# An antibody Fv against ferrous iron transport protein A

Target, ferrous iron transport protein A from Limisphaerales: MRKKSHSVVRDLKECPHPDVCPLAHCLAGTSARIKRLSVTPDVAERLREMGVFEEQEVRLVLQGNNIICKVCNARVGISKRLAEHILVKPVNGAAKATD

Starting Fv, numbered sequentially along each chain: VH: DVQLQESGPSLVKPSQTLSLTCSVTGDSIEFDFWSWIRKFPGNRLEYMGYVFQDDDTYYNPSLKSRISITRDTSKNQYYLDLNSVTTEDTATYYCANLFLEYWGQGTLVTVSA VL: DIVLTQSPATLSVTPGNSVSLSCRASQSISDRLHWYQQKSHESPRLLIKYASERASGIPSRFRGRGRGTRFRLSINSVETEDFGMYFCQQSQAALVTFGGGTKLEIK

Predicted structure:
């Protein structure tokens, strides 16, 4: 995750960059592409093993204290706190019609 | 609003297993990484390891032969087992989330004959 | 292991004055350096994450800076509630490590 040395966005829902947002801030039904895993290398490897890796497209199914994403035809769950460290880019208005 | 609380014995004899429980409230432990940290007398902090889904763990290499971190999502608890303790394992033990933002209150465990 | 060296070990200050605490990493850790405060009988409290970002609820008198191997925590106009231990922690490597701490005490 890229951080400015002098500021943090004032609302945790705001993106630190114009083109990327934390996965935790995406609405259910939104499709997004993973851009960065802002965690330690070992944690990143665990996330990649469950399908949460750079350039992977995911669809948010549920948004709450935990986030359920659909990755291909599998559902994966991650905590909202963990999702704050997964930076994504919205897919240009397109939400997949299929689950 | 997530809260963590350590529990377990405050006194353990050398060569035995130190076993602690972290009870988590306010959120499910199922979809996150959960850590144990200890603080020795003299204020030295040591990261011990974490547990994640599907028995995925990470252990501090200095403890790898003696440590086990497990979880029980039905009780919303996770556990530390440290085998073959010595007096050098006397410390305050903390549970915390992966990013070390939320900590339990800590529990002092003394290893003494 | 990435070793974090904090200096000074003890820092005595009169309330109202400002201080700066140092943390040096044995290798580059980019901005993956975090600062904690721990008072007697309390759990560590996250102050600064990613070298310069204040955690929620942390007063603006706490400021962090640095990148690579050299980091500092500044406390402007120290208040009586600020006395205690301060630790740095890195999250660059899989093995998280902490500095040895700086004790901030009243002069």
């Amino acid at each position: 995750m890229r951080k400015k040395s002098h500021s943090v966005v004032r609302d945790l829902k705001e993106c630190p960059h114009p083109d990327v947002c934390p996965l935790a801030h995406c609405l259910a039904g939104t499709s997004a592409r993973i851009k960065r895993l802002s965690v330690t290398p070992d944690v990143a490897e665990r996330l990649r093993e469950m399908g949460v890796f750079e350039e992977q497209e995911v669809r948010l199914v549920l948004q709450g204290n935990n986030i359920i994403c659909k990755v291909c035809n599998a559902r994966v769950g991650i905590s909202k706190r963990l999702a704050e460290h997964i930076l994504v880019k919205p897919v240009n208005g397109a939400a997949k019609a299929t689950d | 609003d997530v809260q963590l609380q350590e529990s377990g014995p405050s006194l353990v004899k050398p060569s035995q297993t130190l076993s602690l429980t972290c009870s988590v409230t306010g959120d499910s432990i199922e979809f996150d990484f959960w850590s144990w940290i200890r603080k020795f007398p003299g204020n030295r902090l040591e990261y011990m390891g974490y547990v994640f889904q599907d028995d995925d763990t990470y252990y501090n290499p200095s403890l790898k032969s003696r440590i086990s971190i497990t979880r029980d999502t039905s009780k919303n608890q996770y556990y530390l087992d440290l085998n073959s303790v010595t007096t050098e394992d006397t410390a305050t033990y903390y549970c915390a989330n992966l990013f070390l933002e939320y900590w339990g209150q800590g529990t002092l465990v003394t290893v003494s004959a | 292991d990435i070793v974090l060296t904090q200096s000074p070990a003890t820092l005595s200050v009169t309330p109202g004055n400002s201080v700066s605490l140092s943390c040096r990493a044995s290798q580059s850790i980019s901005d993956r350096l975090h600062w904690y405060q721990q008072k007697s009988h309390e759990s560590p409290r996250l102050l600064i994450k990613y070298a310069s970002e204040r955690a929620s609820g942390i007063p603006s008198r706490f400021r962090g800076r640095g990148r690579g191997t050299r980091f500092r925590l500044s406390i402007n106009s120290v208040e009586t509630e600020d006395f205690g231990m301060y630790f740095c922690q890195q999250s660059q490597a899989a093995l998280v490590t902490f500095g040895g701490g700086t004790k901030l005490e009243i002069k």

All structures and binding outcomes here are computational predictions, not measurements.

## Around target D42 and V43

Step 1, VH S28R + VL K49R + VL A94G, is expected to reduce affinity. VL A94 rests against target D42, while VH S28 only grazes target N66 and VL K49 has no consistent contact. The variant cannot be placed reliably, leaving the cause unclear.

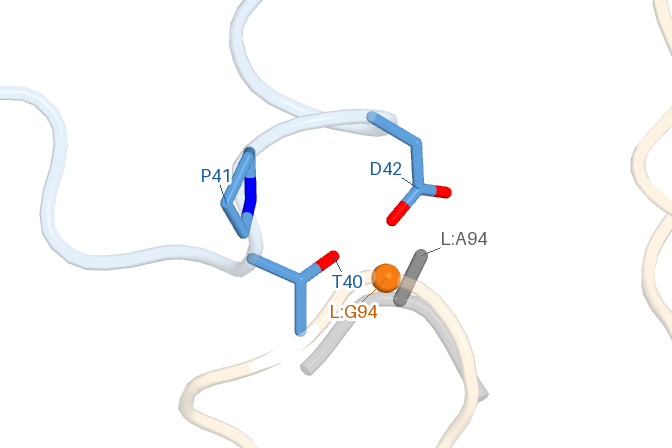
VL A94G beside target T40, P41 and D42, with the old side chain gray, the new one orange and target residues blue. In every panel, a dashed line is a polar contact in that particular model; the discussion ignores those that don't recur across predictions.

In step 2, VH Y58R + L98G + Y102L leaves predicted affinity about level and is not kept. VH R58 gains a salt bridge to target D42, VH G98 gives up leucine's contact with target V43, and VH L102 still meets target R81. Gain and loss may cancel.

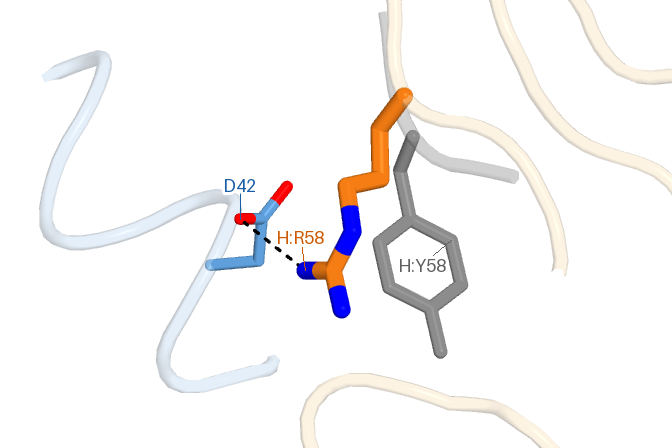
VH Y58R beside target D42.

Step 3, VH F33R + VL Y50R, is predicted to destabilize the complex severely. No dependable pose emerges. VH F33 lies against target V43, R46 and L82, a partly hydrophobic, partly positive site that probably suits arginine poorly. VL Y50, which skims target S38 and H85, could also contribute.

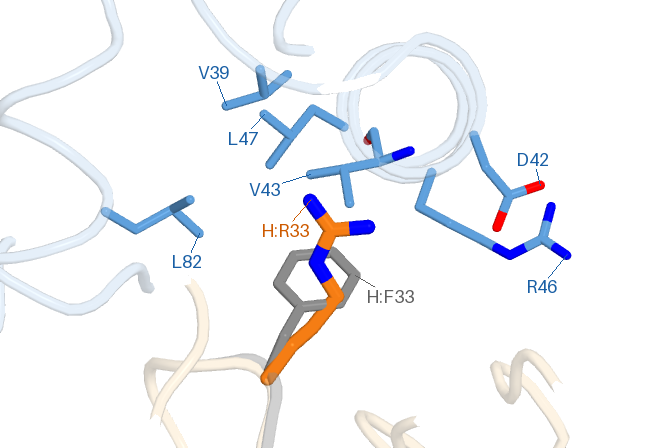
VH F33R overlaid on the earlier pose, near target V43, R46 and L82.

## The target's strand edge and neighboring surfaces

Step 4 makes VH D27K + Q53W, and a large drop in affinity is expected. The binding mode becomes uncertain. Lysine reverses the charge that pairs with target R81, and tryptophan replaces a hydrogen bond partner of the target G77 backbone. Either could be costly.

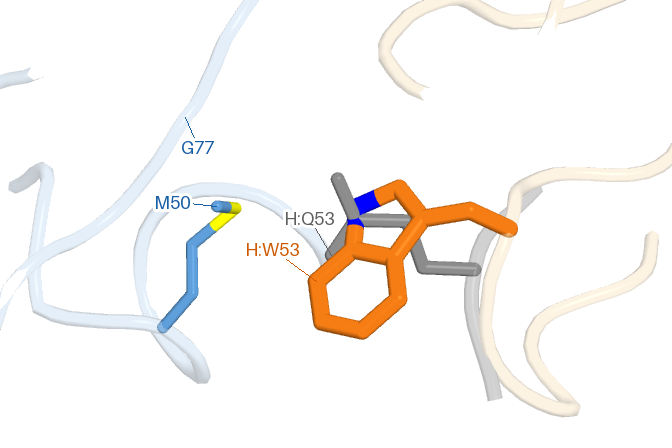
VH Q53W overlaid on the earlier pose, near target M50 and G77.

VL A93S, step 5, has little predicted effect on affinity and is set aside. Both side chains merely brush target T40 and P41 from CDR-L3.

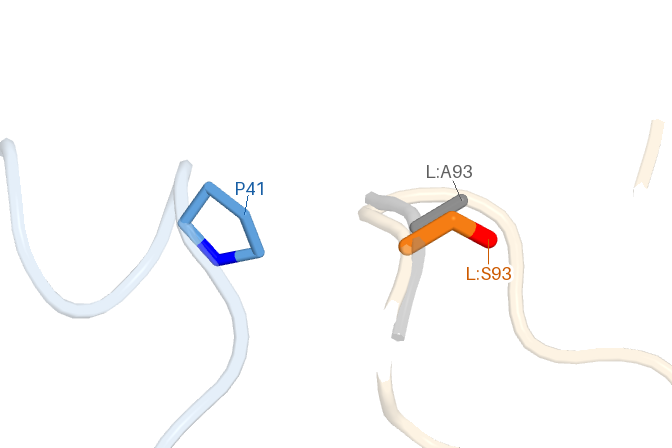
VL A93S beside target P41.

Step 6, VH F31L + Y50R + D54E, is expected to enhance affinity and becomes the working design. In CDR-H1, L31 retains contact with target N66, G77 and I78 and the backbone hydrogen bond to target S79. In CDR-H2, R50 turns a hydrogen bond with target D42 into a salt bridge and adds a hydrogen bond to target T40. The longer VH E54 now forms a salt bridge with target R46. Better charge pairing is a plausible explanation, though no change is isolated.

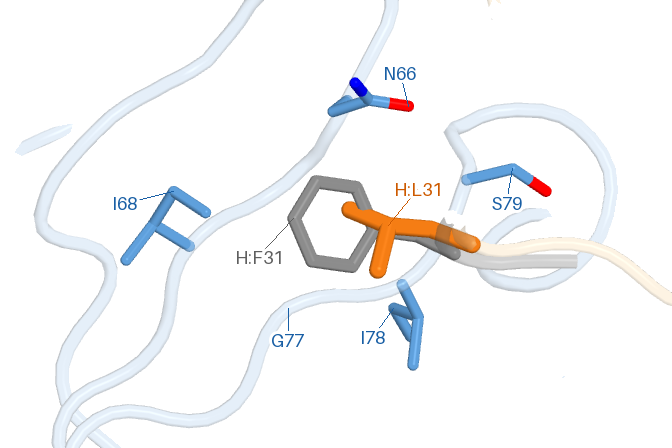
VH F31L beside target N66, I68, G77, I78 and S79.

## The target's helical face and its borders

With VH F33L + R50Y in step 7, the complex is predicted to be strongly destabilized. The variant finds no trustworthy pose. It removes both the ring facing target V43 and L82 and the charge facing target D42, so their costs cannot be separated.

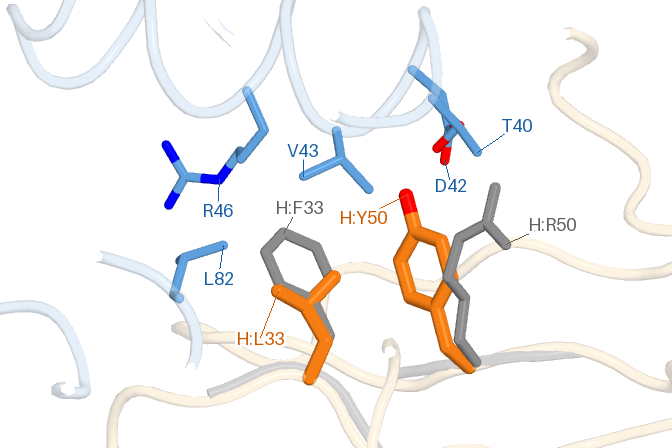
VH F33L + R50Y overlaid on the earlier pose, near target T40, D42, V43, R46 and L82.

Step 8, VH L98W + VL R32V + VL S91H, is expected to reduce affinity sharply. VH W98 spreads beyond target V43 to V39, L82 and H85, while VH F99 loses V39 and L82. VL H91 adds a hydrogen bond to the target S38 backbone, but VL V32 forfeits arginine's bond to the target V39 backbone. The tryptophan may be displacing its neighbor rather than filling empty space.

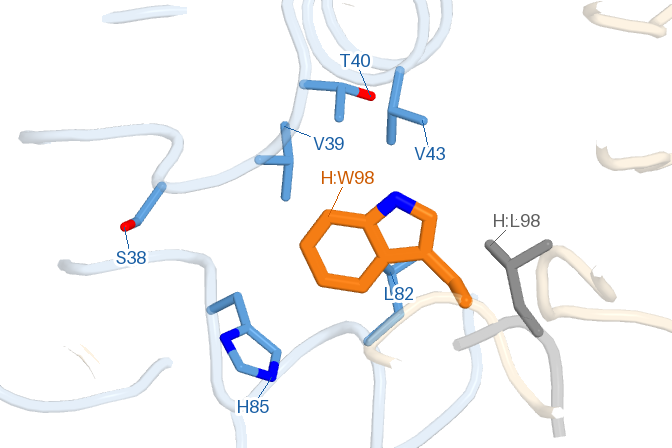
VH L98W beside target V39, V43, L82 and H85.

VH Q53Y alone, step 9, is predicted to destabilize the complex. In the working design, this glutamine only grazes target R46, and tyrosine makes no lasting contact. So small a difference does not explain the result.

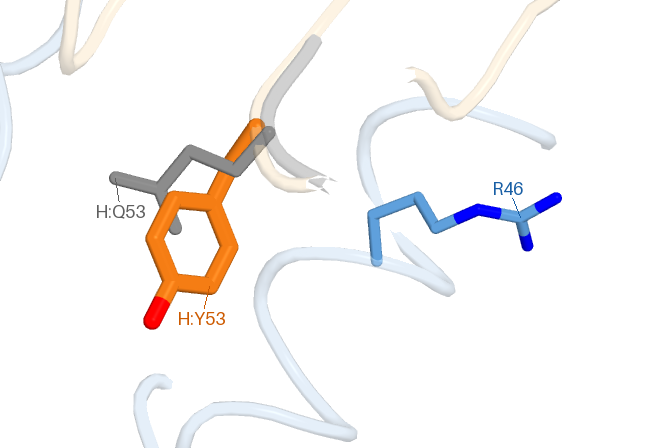
VH Q53Y near target R46.

For step 10, VH L31K + F99I, expected affinity falls steeply. The model settles on no convincing pose. Lysine brings charge to the contact with target N66, G77 and I78, and β-branched isoleucine may fit poorly where the CDR-H3 ring covers target V39, L82 and H85.

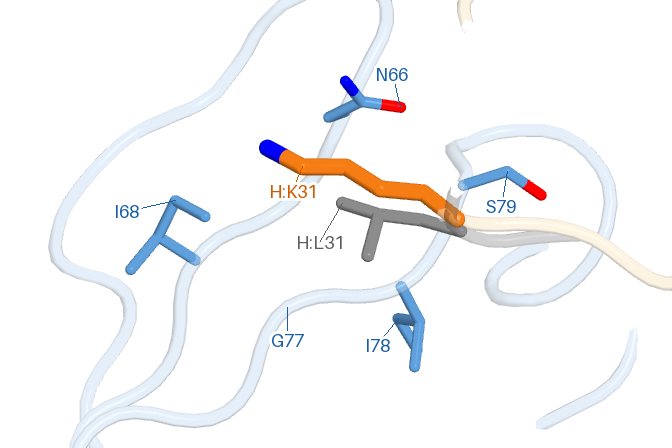
VH L31K overlaid on the earlier pose, near target N66, G77, I78 and S79.

## From target R81 across to R46

Step 11, VH D32G, is predicted to destabilize the complex greatly. Aspartate hydrogen bonds to target S79 and forms a salt bridge with target R81. Glycine can supply neither side-chain interaction, and the pose becomes unreliable.

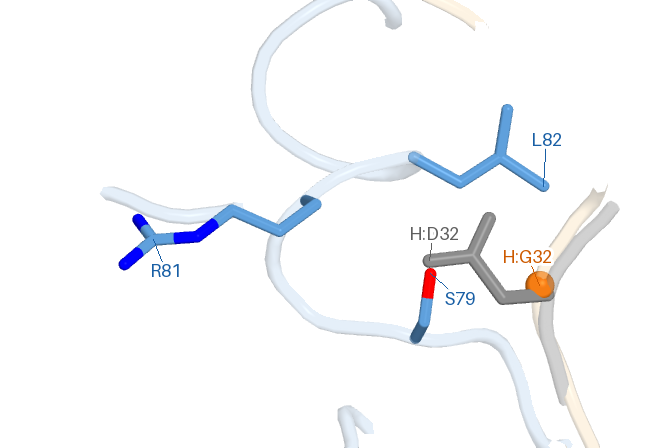
VH D32G beside target S79, R81 and L82.

A large loss of affinity is expected from step 12, VH F33D + VL Y50V. VH D33 forms a salt bridge with target R46 but abandons target V43 and L82. VL V50 loses tyrosine's hydrogen bonds to target S38 and H85, and VH L31 loses its backbone bond to target S79. One new charge pair apparently cannot repay these losses.

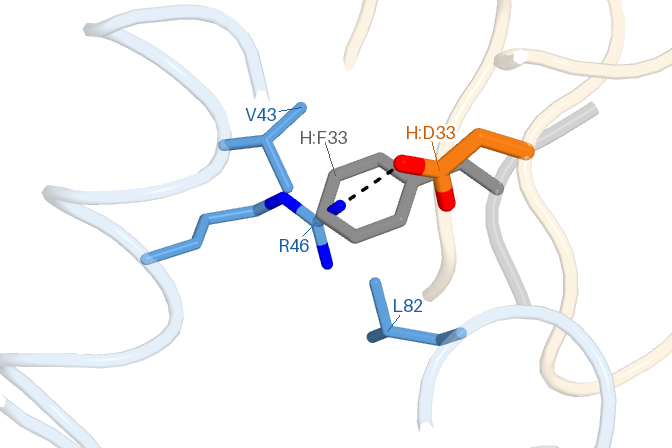
VH F33D beside target V43, R46 and L82.

Step 13, VH D27N + R50I, is predicted to leave the complex much less stable. No credible pose results. The changes neutralize partners of target R81 and D42 respectively, and either missing salt bridge could matter.

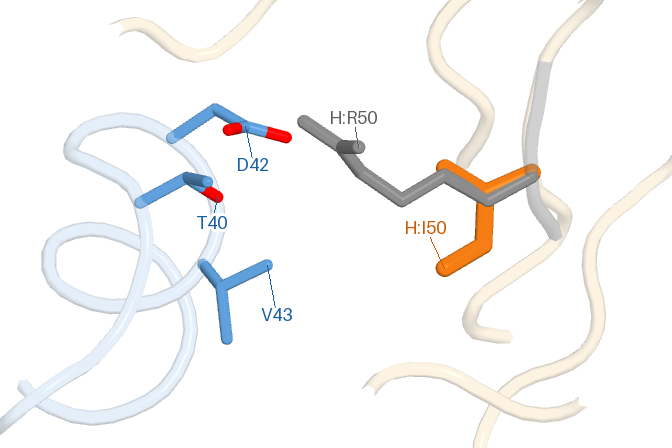
VH R50I overlaid on the earlier pose, near target T40, D42 and V43.

VH D32N, step 14, is expected to reduce affinity drastically. Asparagine resembles aspartate in size and can still hydrogen bond, yet the variant has no reliable placement. Together with the glycine result, this suggests that the negative charge facing target R81 is what counts.

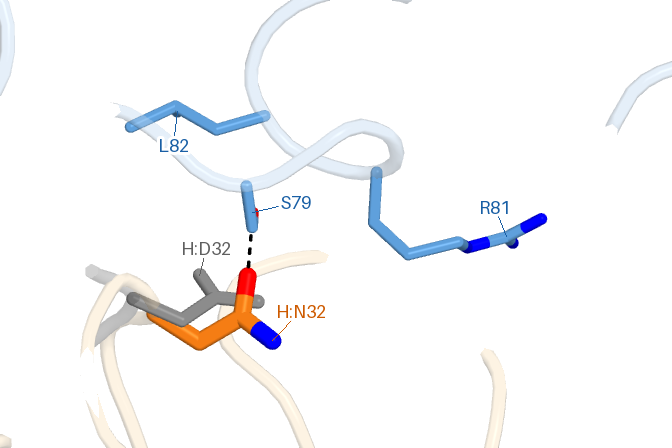
VH D32N beside target S79, R81 and L82.

## Target V39, H85 and the R46 helix

Step 15, VH F99M, is predicted to stabilize the complex and is carried forward. Methionine keeps target V39 and H85 but releases L82, while VH E101 gains a hydrogen bond to target H85. A flexible, unbranched side chain may let CDR-H3 settle more comfortably.

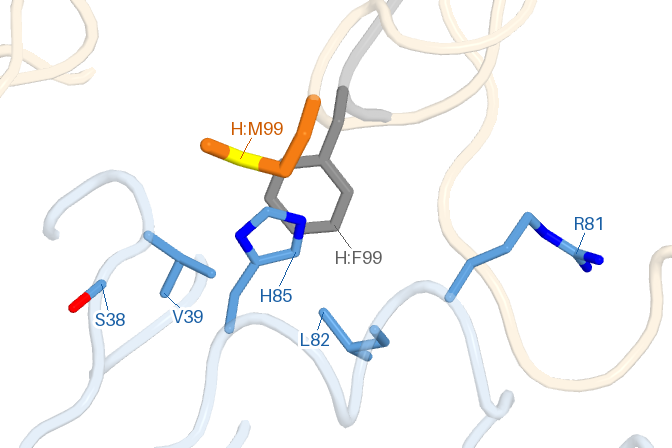
VH F99M beside target V39, L82 and H85.

In step 16, VH D56L is expected to reduce affinity. Leucine still touches target R46 but cannot reproduce aspartate's salt bridge, which is the likely cost.

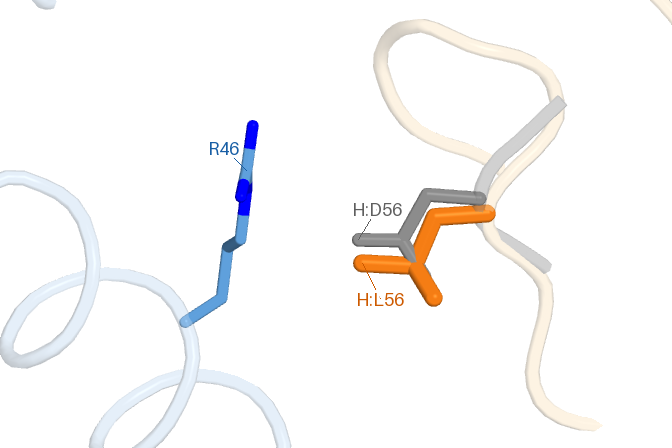
VH D56L beside target R46.

VH F33Y + VL A55E, step 17, is expected to enhance affinity and becomes the working design. VH Y33 preserves an aromatic ring against target V43 but no longer meets R46 or L82. VL position 55 has no consistent target contact before or after. The contacts neither explain the gain nor show which change provides it.

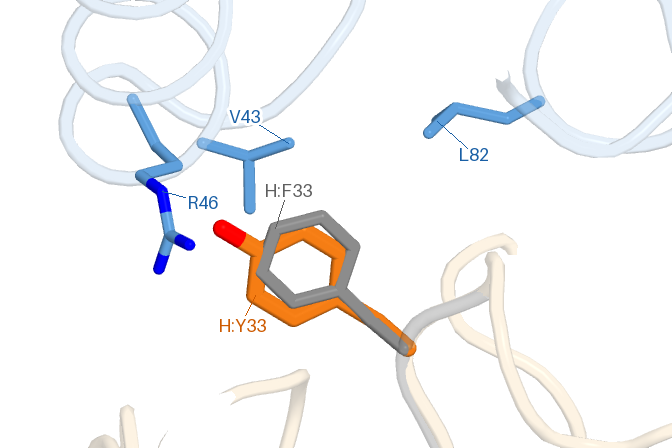
VH F33Y beside target V43, R46 and L82.

Step 18, VH R50Y + D56Y, is predicted to destabilize the complex substantially. VH Y50 still hydrogen bonds to target D42 and VH Y56 lies against target R46, but both salt bridges vanish, as does the backbone bond from VH L31 to target S79. The added packing seems a poor substitute.

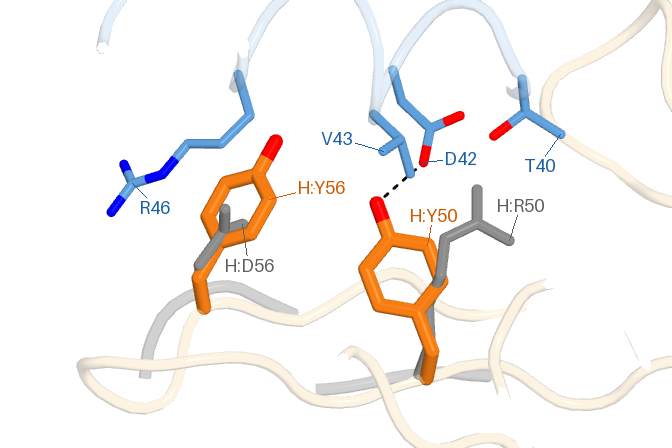
VH R50Y + D56Y beside target T40, D42, V43 and R46.

## What the target asks of a binder

The best design comes from step 17 and carries VH F31L + F33Y + Y50R + D54E + F99M and VL A55E. Its interface is confidently modelled, and its predicted affinity is far above that of the starting Fv.

Final design: VH: DVQLQESGPSLVKPSQTLSLTCSVTGDSIELDYWSWIRKFPGNRLEYMGRVFQEDDTYYNPSLKSRISITRDTSKNQYYLDLNSVTTEDTATYYCANLMLEYWGQGTLVTVSA VL: DIVLTQSPATLSVTPGNSVSLSCRASQSISDRLHWYQQKSHESPRLLIKYASERESGIPSRFRGRGRGTRFRLSINSVETEDFGMYFCQQSQAALVTFGGGTKLEIK

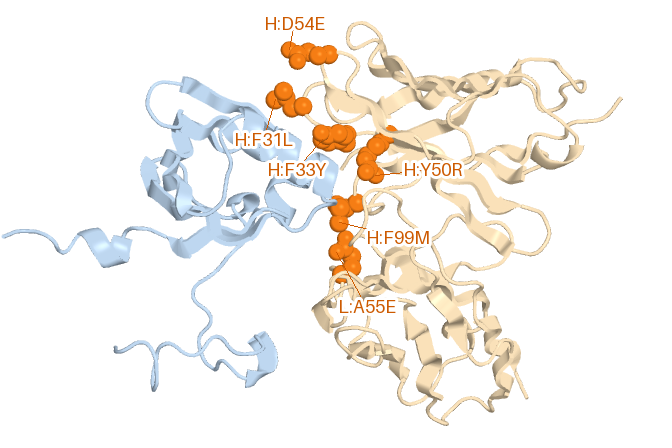
The whole final complex, with the target pale blue, the binder pale orange and side chains that differ from the start as orange spheres.

The predictions favor matched charges around a hydrophobic center. Target R81 calls for acidic partners, most clearly VH D32, with VH D27 alongside. Target R46 pairs with VH D56 and E54, and target D42 with VH R50. Single changes support the acids at VH 32 and 56, while the case for the others rests on combined changes.

In the center, the predictions favor an aromatic ring at VH 33 against target V43, and methionine over phenylalanine at VH 99 against target V39 and H85. At the borders, VH L31 holds the target strand through a backbone bond to S79, and VL Y50 hydrogen bonds to target S38 and H85.

The models argue against neutralizing the salt bridges or putting tyrosine at VH 53. Less certainly, since these changes came with others, they disfavor a charged or aliphatic residue at VH 33 and tryptophan at VH 53 or 98.